# Mutating a minibinder against a Bacillus MaoC-like protein

The target is a MaoC-like domain-containing protein from Bacillus.

Target sequence: MKTIEFIISEADIEAFAHVSGDFNPVHLDQEYAKVHGFPNRISHGLLTMGKVWSVLSSHFLKPNDLPYSYEMKFIAPVFVGDTVTLSINHVGDKWTIKGVCAKKPIINATILIKQ

Starting binder sequence: EKTVTATLSDGGEPEAYAEVTREEDDGEFSYTLKLEFSDKYREKVRKRIDENFDGLDDGIKVFLLMAAALLPALKFPF

Folding the sequences together gives this model.
């Protein structure tokens, strides 16, 4: 098991909104997020998936590895600026990843890489 | 529990597959997104990896190339 941390930055959210076309204010407007019950803006779910893939790929995979399967359960929102801690395990072709923020679960993921 | 699926194909064999499942537990919702990619589709993506996405790192760009064609067919909640 390895642990790796990342943060979803304001710049990440803004760049992802432009690339994806998803400008939902829950991601971009702090007051809107607060009115809707969140302490801060939340990451796009797909940005979180992309970030998790980026961490896995850069630390453990070969340059041209691509997933055969990528599954993520979104347990709780990921807030802009908060530290996400990933616990990464590998058995055979299967990578299992648990993400926590302040020790509370936020995502679980399974990625299949066939070698 | 409610599931929505999408499949990408080129007129024959499936190239990519996406599935979004919503689960409700004690008044709270959770979502699962499952993506699957064929050998053929992964080769197409490898050829497209040169595409530049401003302000994003290379790993996020690769993920977007893998997933982008499936997402318009899904009503992904976030």
């Amino acid at each position: 098991m390895k642990t790796i941390e990342f943060i979803i930055s304001e710049a990440d959210i803004e760049a992802f909104a432009h690339v994806s076309g998803d400008f939902n204010p829950v991601h971009l407007d702090q007051e809107y997020a607060k009115v809707h019950g969140f302490p801060n803006r939340i990451s796009h779910g797909l940005l979180t998936m992309g970030k998790v893939w980026s961490v896995l790929s850069s630390h453990f995979l070969k340059p041209n590895d691509l997933p055969y399967s990528y599954e993520m359960k979104f347990i709780a929102p990921v807030f802009v600026g908060d530290t996400v801690t990933l616990s990464i395990n590998h058995v055979g072709d299967k990578w299992t990843i648990k993400g926590v923020c302040a020790k509370k679960p936020i995502i679980n993921a399974t990625i299949l890489i066939k070698q | 529990e409610k599931t929505v699926t999408a499949t990408l194909s080129d007129g024959g064999e499936p190239e990519a597959y996406a599935e979004v499942t919503r689960e409700e537990d004690d008044g709270e919702f959770s979502y699962t997104l499952k993506l699957e990619f064929s050998d053929k589709y992964r080769e197409k993506v490898r050829k497209r990896i040169d595409e530049n996405f401003d302000g994003l790192d290379d790993g996020i760009k690769v993920f977007l190339l893998m997933a982008a064609a499936l997402l318009p067919a899904l009503k992904f909640p976030f």

All structures and outcomes here are computed predictions, not measurements, and real binding may differ.

## Mutant 1

Q: Binder Arg42, in the first helix, touches target Leu66 and hydrogen-bonds to target Tyr68; binder loop residue Asn52 has no lasting contact. What would you expect R42Q with N52K to do to binding?

A: Probably strengthen it, so this becomes the running best. Gln42 keeps only target Leu66, and Lys52 remains unengaged. Binder Asp39 trades its hydrogen bond to target Tyr68 for a salt bridge with target Lys114, perhaps favored by removing arginine's nearby positive charge.

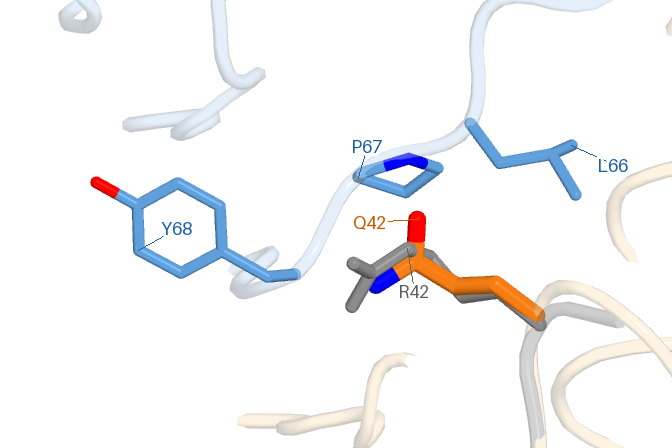
R42Q beside target Leu66, Pro67 and Tyr68, with the old side chain gray, the new one orange and target residues blue. In every panel, a dashed line is a polar contact in that particular model; some don't hold up in repeat predictions, and the text doesn't count them.

## Mutant 2

Q: Binder Leu35, in the third strand, pairs backbones with target Tyr70; binder Leu71, in the second helix, meets target Leu46. Is binding enhanced by L35T with L71M?

A: No, it is predicted to be greatly diminished. The strand slips by two residues: Thr35 pairs with target Tyr68, and binder Phe29 replaces Tyr31 opposite target Phe74. Met71 only grazes target Ser20. Leucine's hydrophobic side chain may help hold the strand in register.

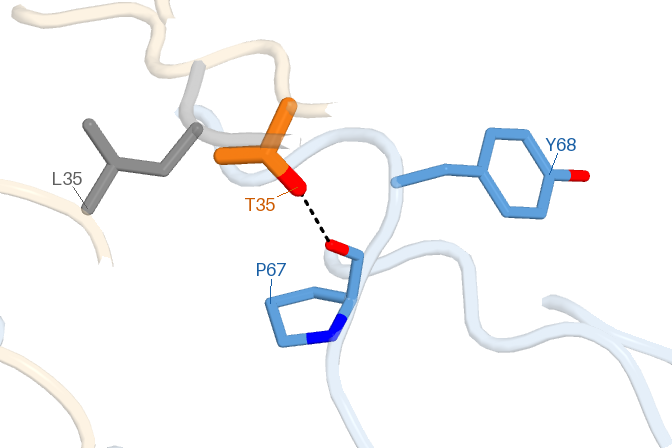
L35T near target Pro67 and Tyr68, with the old binder overlaid on the new pose.

## Mutant 3

Q: Binder loop residue Leu56 touches target Ala15, Phe16 and Val19; Ile60, in the binder's second helix, touches target Leu47, Gly50 and Lys51. What consequence do L56F and I60V have?

A: Essentially none for predicted binding, and the running best stands. Phe56 leaves target Val19 but reaches Leu47, which the shorter Val60 gives up, so the size changes may compensate. Binder Asp57 loses its salt bridge with target Lys51.

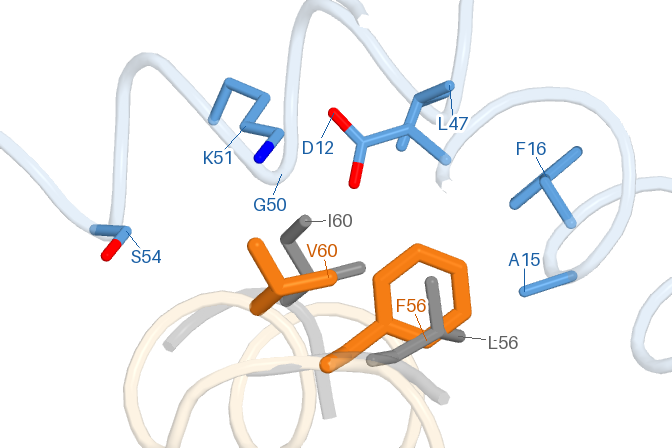
L56F and I60V among target Ala15, Phe16, Leu47, Gly50 and Lys51.

## Mutant 4

Q: Binder Leu35 pairs with target Tyr70, and binder loop residue Gly55 brushes target Ala15. What's the verdict on L35N with G55E?

A: Unfavorable, with much weaker predicted binding. The strand slips again, leaving Asn35 skimming target Pro67 and Tyr68. Glu55 adds no firm contact. A polar amide seems a poor substitute for leucine.

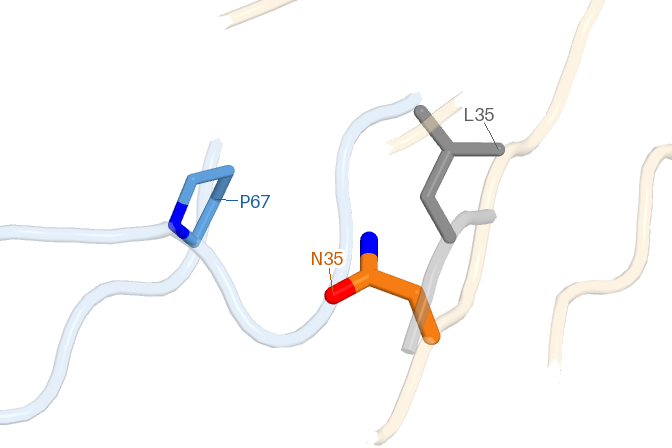
L35N near target Pro67, with the old binder overlaid on the new pose.

## Mutant 5

Q: Binder Gln42 rests against target Leu66; binder loop residue Asp57 forms a salt bridge with target Lys51 and a hydrogen bond with Ser54. What would you expect from Q42E with D57S?

A: Probably far weaker binding. Both new residues disengage, and the strand changes register. Burying a charge against leucine could be costly, as could losing aspartate's polar links.

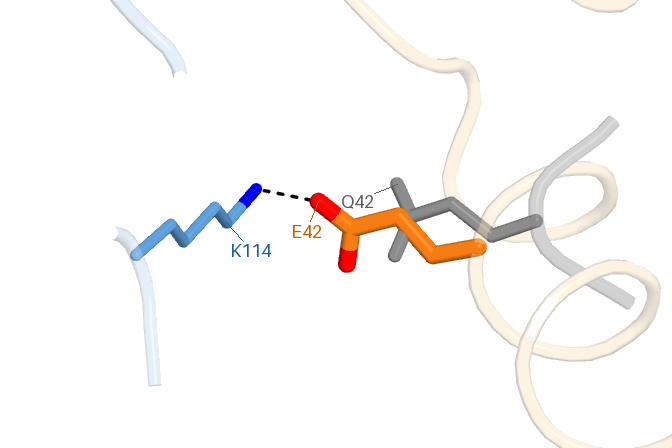
Q42E with target Lys114, the old binder overlaid on the new pose.

## Mutant 6

Q: On the binder's third strand, Lys34 touches target Glu71, and Phe37 lies against target Pro67 and Tyr68. The binder's terminal Phe78 meets target Gly45 and Phe74. Do K34R, F37E and F78Q enhance binding?

A: No, predicted binding falls sharply as the binder repositions. Arg34 leaves target Glu71, Glu37 keeps only target Tyr68, and Gln78 moves to target Ile42. Replacing aromatic rings with polar groups probably sacrifices hydrophobic contact.

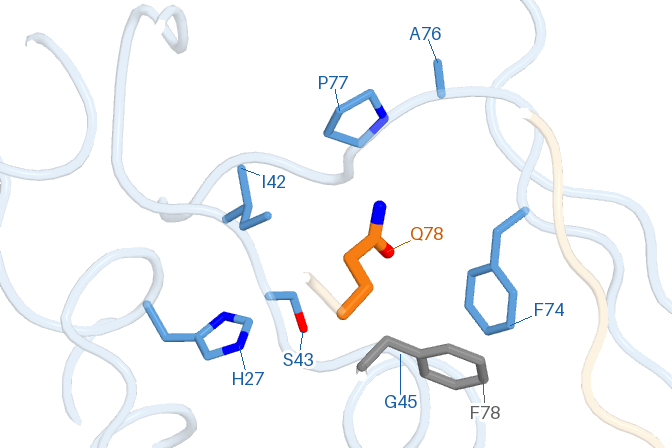
F78Q with target Ile42, Gly45 and Phe74.

## Mutant 7

Q: Binder Leu35 pairs with target Tyr70, while its neighbor Glu36 brushes target Tyr68 and Ser69. What follows from L35Y with E36D?

A: Modelled binding becomes much weaker. The strand slides, placing Tyr35 against target Pro67 and Tyr68, and Asp36 loses touch. Tyrosine may be too bulky for leucine's place.

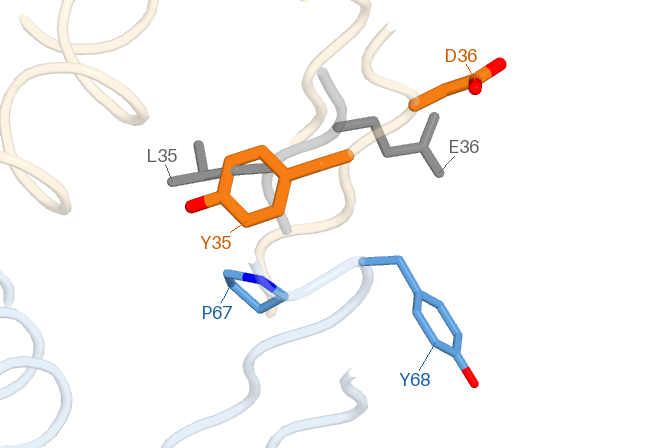
L35Y and E36D near target Pro67 and Tyr68, with the old binder overlaid on the new pose.

## Mutant 8

Q: Binder strand residue Leu33 contacts target Met49 and pairs with Met72. Binder Glu36 skims target Tyr68 and Ser69, and binder Leu71 meets target Leu46. What's the verdict on L33G, E36Y and L71T?

A: Unfavorable, with weaker predicted binding. Gly33 retains the backbone pairing but loses target Met49. Tyr36 only grazes target Tyr68, and Thr71 loosens from target Leu46. Binder Leu35 and Leu74 take up the Met49 and Leu46 contacts, apparently without fully replacing the lost hydrophobic bulk.

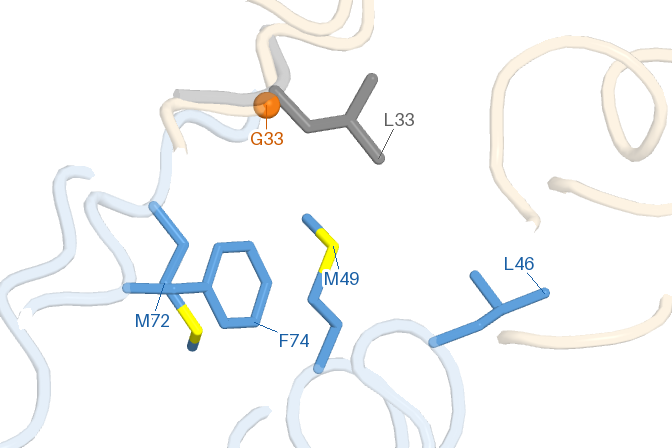
L33G beside target Leu46, Met49, Met72 and Phe74.

## Mutant 9

Q: Binder Glu36 lightly touches target Tyr68 and Ser69, and binder Leu71 contacts target Leu46. What would you expect E36R with L71V to do?

A: Probably nothing much, so the running best stays. Arg36 settles against target Ser69, and Val71 preserves the contact with target Leu46. Charge at binder position 36 seems unimportant, and a smaller hydrophobe appears sufficient at 71.

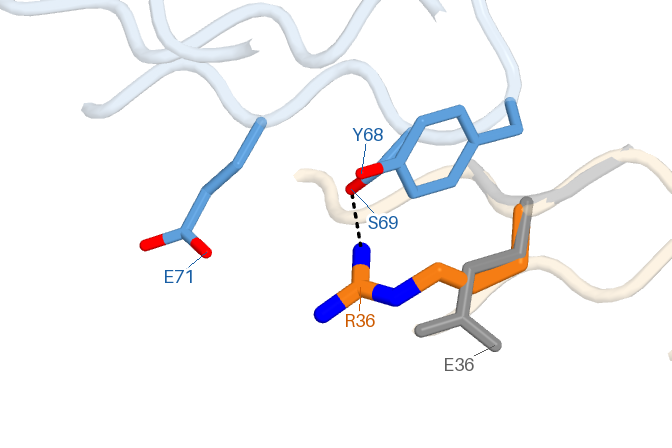
E36R beside target Tyr68, Ser69 and Glu71.

## Mutant 10

Q: Binder Leu35 pairs with target Tyr70, and binder Gln42 touches target Leu66. Is binding enhanced by L35A with Q42R?

A: No, it is predicted to be diminished, although Ala35 keeps the pairing. Binder Arg42 and Asp39 regain their hydrogen bonds to target Tyr68, while Asp39's salt bridge with target Lys114 disappears. This reverses the first mutant's exchange, though alanine's smaller surface may also cost something.

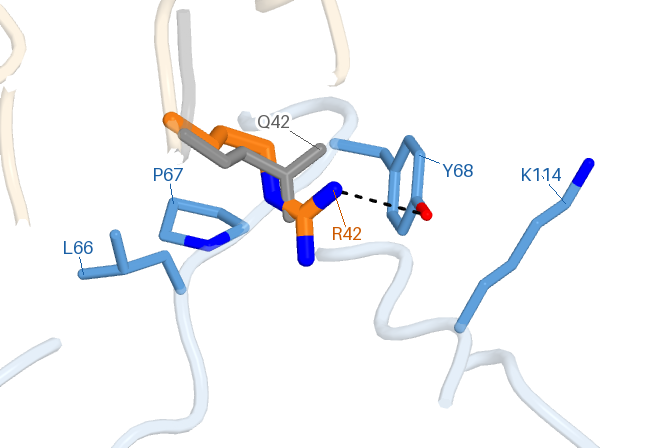
Q42R with target Leu66, Pro67, Tyr68 and Lys114.

## Mutant 11

Q: Binder Phe37 lies against target Pro67 and Tyr68, binder Gln42 meets target Leu66, and binder loop residue Asp54 skims target Ala15 and Val19. What consequence do F37H, Q42Y and D54R have?

A: Predicted binding becomes far weaker. His37 disengages and the strand slips; Tyr42 still reaches target Leu66, and Arg54 stays peripheral. As with glutamate, a more polar residue at binder position 37 may fail to anchor the strand's end.

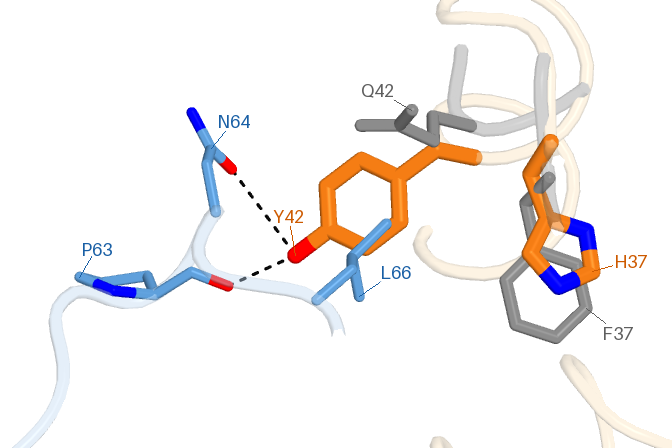
Q42Y and F37H with target Pro63, Asn64 and Leu66, the old binder overlaid on the new pose.

## Mutant 12

Q: Binder Leu33 contacts target Met49 and pairs with Met72; binder Leu56 touches target Ala15, Phe16 and Val19. What's the verdict on L33V with L56F?

A: Favorable: predicted binding improves, and both mutations join the running best. Val33 and Phe56 keep those contacts. Binder Val33 and Tyr31 gain side-chain contact with target Phe74, and binder Leu35 with target Met49, though Asp57's salt bridge to target Lys51 goes. Valine suits strands and may allow a closer fit, but its effect is not isolated.

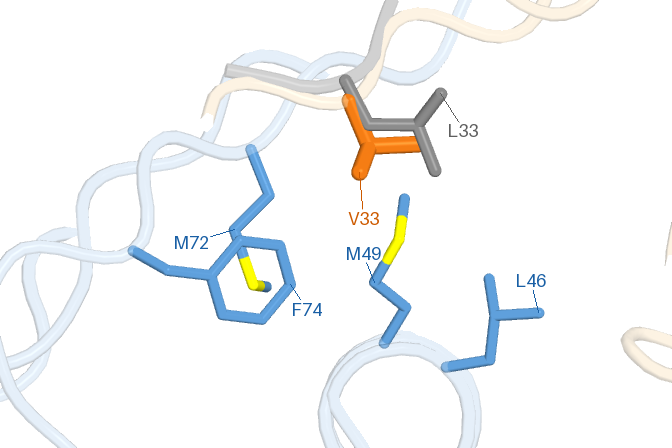
L33V beside target Leu46, Met49, Met72 and Phe74.

## Mutant 13

Q: Binder Gln42 touches target Leu66, and Gly59, in the binder's second helix, brushes target Trp53, Ser54 and Ser57. What would you expect from Q42N with G59I?

A: Probably weaker binding. Asn42 adds a hydrogen bond to target Pro67's backbone, and Ile59 presses against target Trp53, Ser54 and Ser58. However, binder Asp57 loses target Ser54 and binder Ile60 loses target Gly50, suggesting that the added bulk displaces its neighbors.

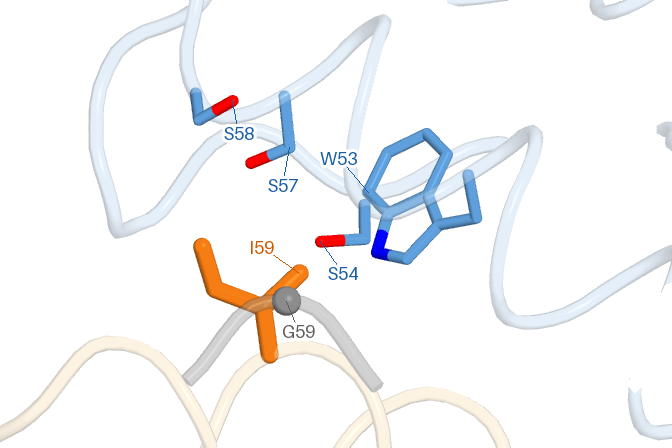
G59I against target Trp53, Ser54, Ser57 and Ser58.

## Mutant 14

Q: Binder Asp39 forms a salt bridge with target Lys114, and Met66, in the binder's second helix, touches target Leu66 and Pro67. Binder Phe78 bonds to target Gly45's backbone and meets Phe74, Ala76 and Pro77. Do D39E, M66K and F78D enhance binding?

A: No, predicted binding is greatly diminished. Glu39 loses the salt bridge, Lys66 disengages, and Asp78 drifts toward target Asn24 and Val26. Charged side chains probably suit neither hydrophobic patch.

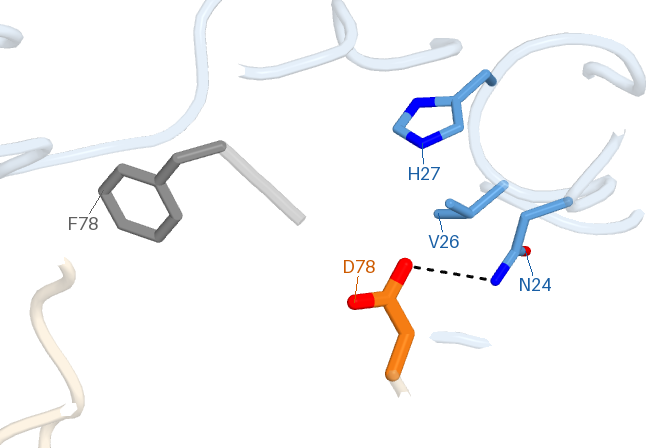
F78D near target Asn24, Val26 and His27, with the old binder overlaid on the new pose.

## Mutant 15

Q: Binder Phe29, in the third strand, and Ala68, in the second helix, make no lasting target contact; binder Glu36 skims target Tyr68 and Ser69. What follows from F29I, E36L and A68L?

A: Predicted binding becomes stronger, making this the running best. Leu36 rests against target Ser69, Ile29 grazes target Ile75, and Leu68 brushes target Val19 and Ser20. Extra hydrophobic coverage may help, but these modest contacts do not clearly explain the gain.

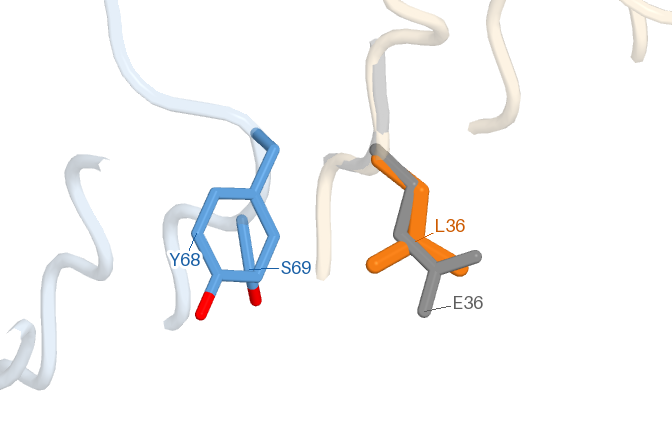
E36L beside target Tyr68 and Ser69.

## Mutant 16

Q: Binder Gly55 brushes target Ala15, while binder Phe78 contacts target Gly45, Phe74, Ala76 and Pro77. What's the verdict on G55K with F78Y?

A: Unfavorable, with weaker predicted binding. Tyr78 keeps the same partners and Lys55 leans on target Ala15, so contacts do not explain the decline. The loop may need glycine's flexibility, or the added hydroxyl may be costly to bury.

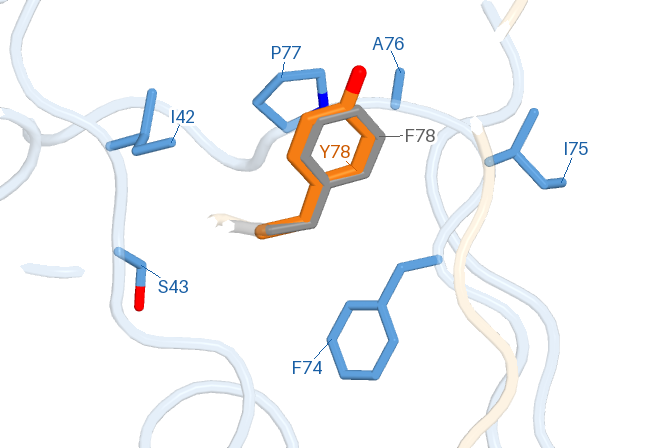
F78Y among target Ile42, Phe74, Ala76 and Pro77.

## What this target wants from a binder

Mutant 15 is the best overall, carrying F29I, L33V, E36L, R42Q, N52K, L56F and A68L. Its modelled interface is confident, and its predicted binding is far better than the starting design's.

Final binder sequence: EKTVTATLSDGGEPEAYAEVTREEDDGEISYTVKLLFSDKYQEKVRKRIDEKFDGFDDGIKVFLLMALALLPALKFPF

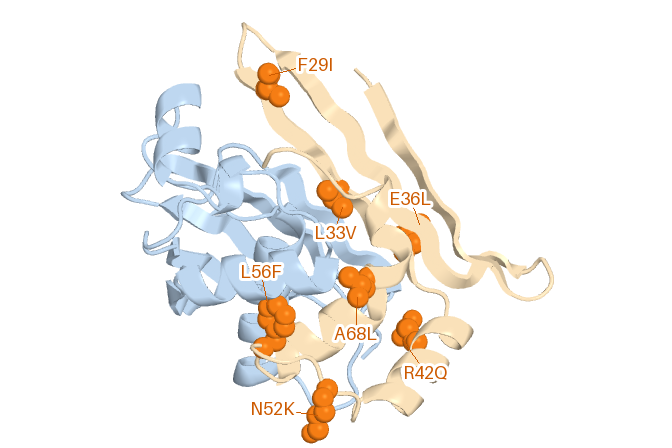
The final complex, with the target pale blue, the binder pale orange and side chains that differ from the start as orange spheres.

The predictions favor a strand held in register, with binder Tyr31, Val33, Leu35 and Phe37 pairing with target Phe74, Met72, Tyr70 and Tyr68, respectively. They favor valine at 33, leucine at 35 and phenylalanine at 37; position 36 is more tolerant.

Hydrophobic side chains carry much of the remaining interface. Binder Phe56 covers target Ala15, Phe16 and Val19; binder Phe63 meets target Leu46, Met49 and Trp53; binder Met66 meets target Leu66 and Pro67; and binder Phe76 and Phe78 lie against target Gly45 and Phe74. Neutral binder Gln42 accompanies the salt bridge from binder Asp39 to target Lys114.

The predictions disfavor replacing binder Leu35, putting polar or charged groups at binder positions 37, 66 or 78, and enlarging binder Gly55 or Gly59. Because these mutations were always tested alongside others, each preference remains an inference.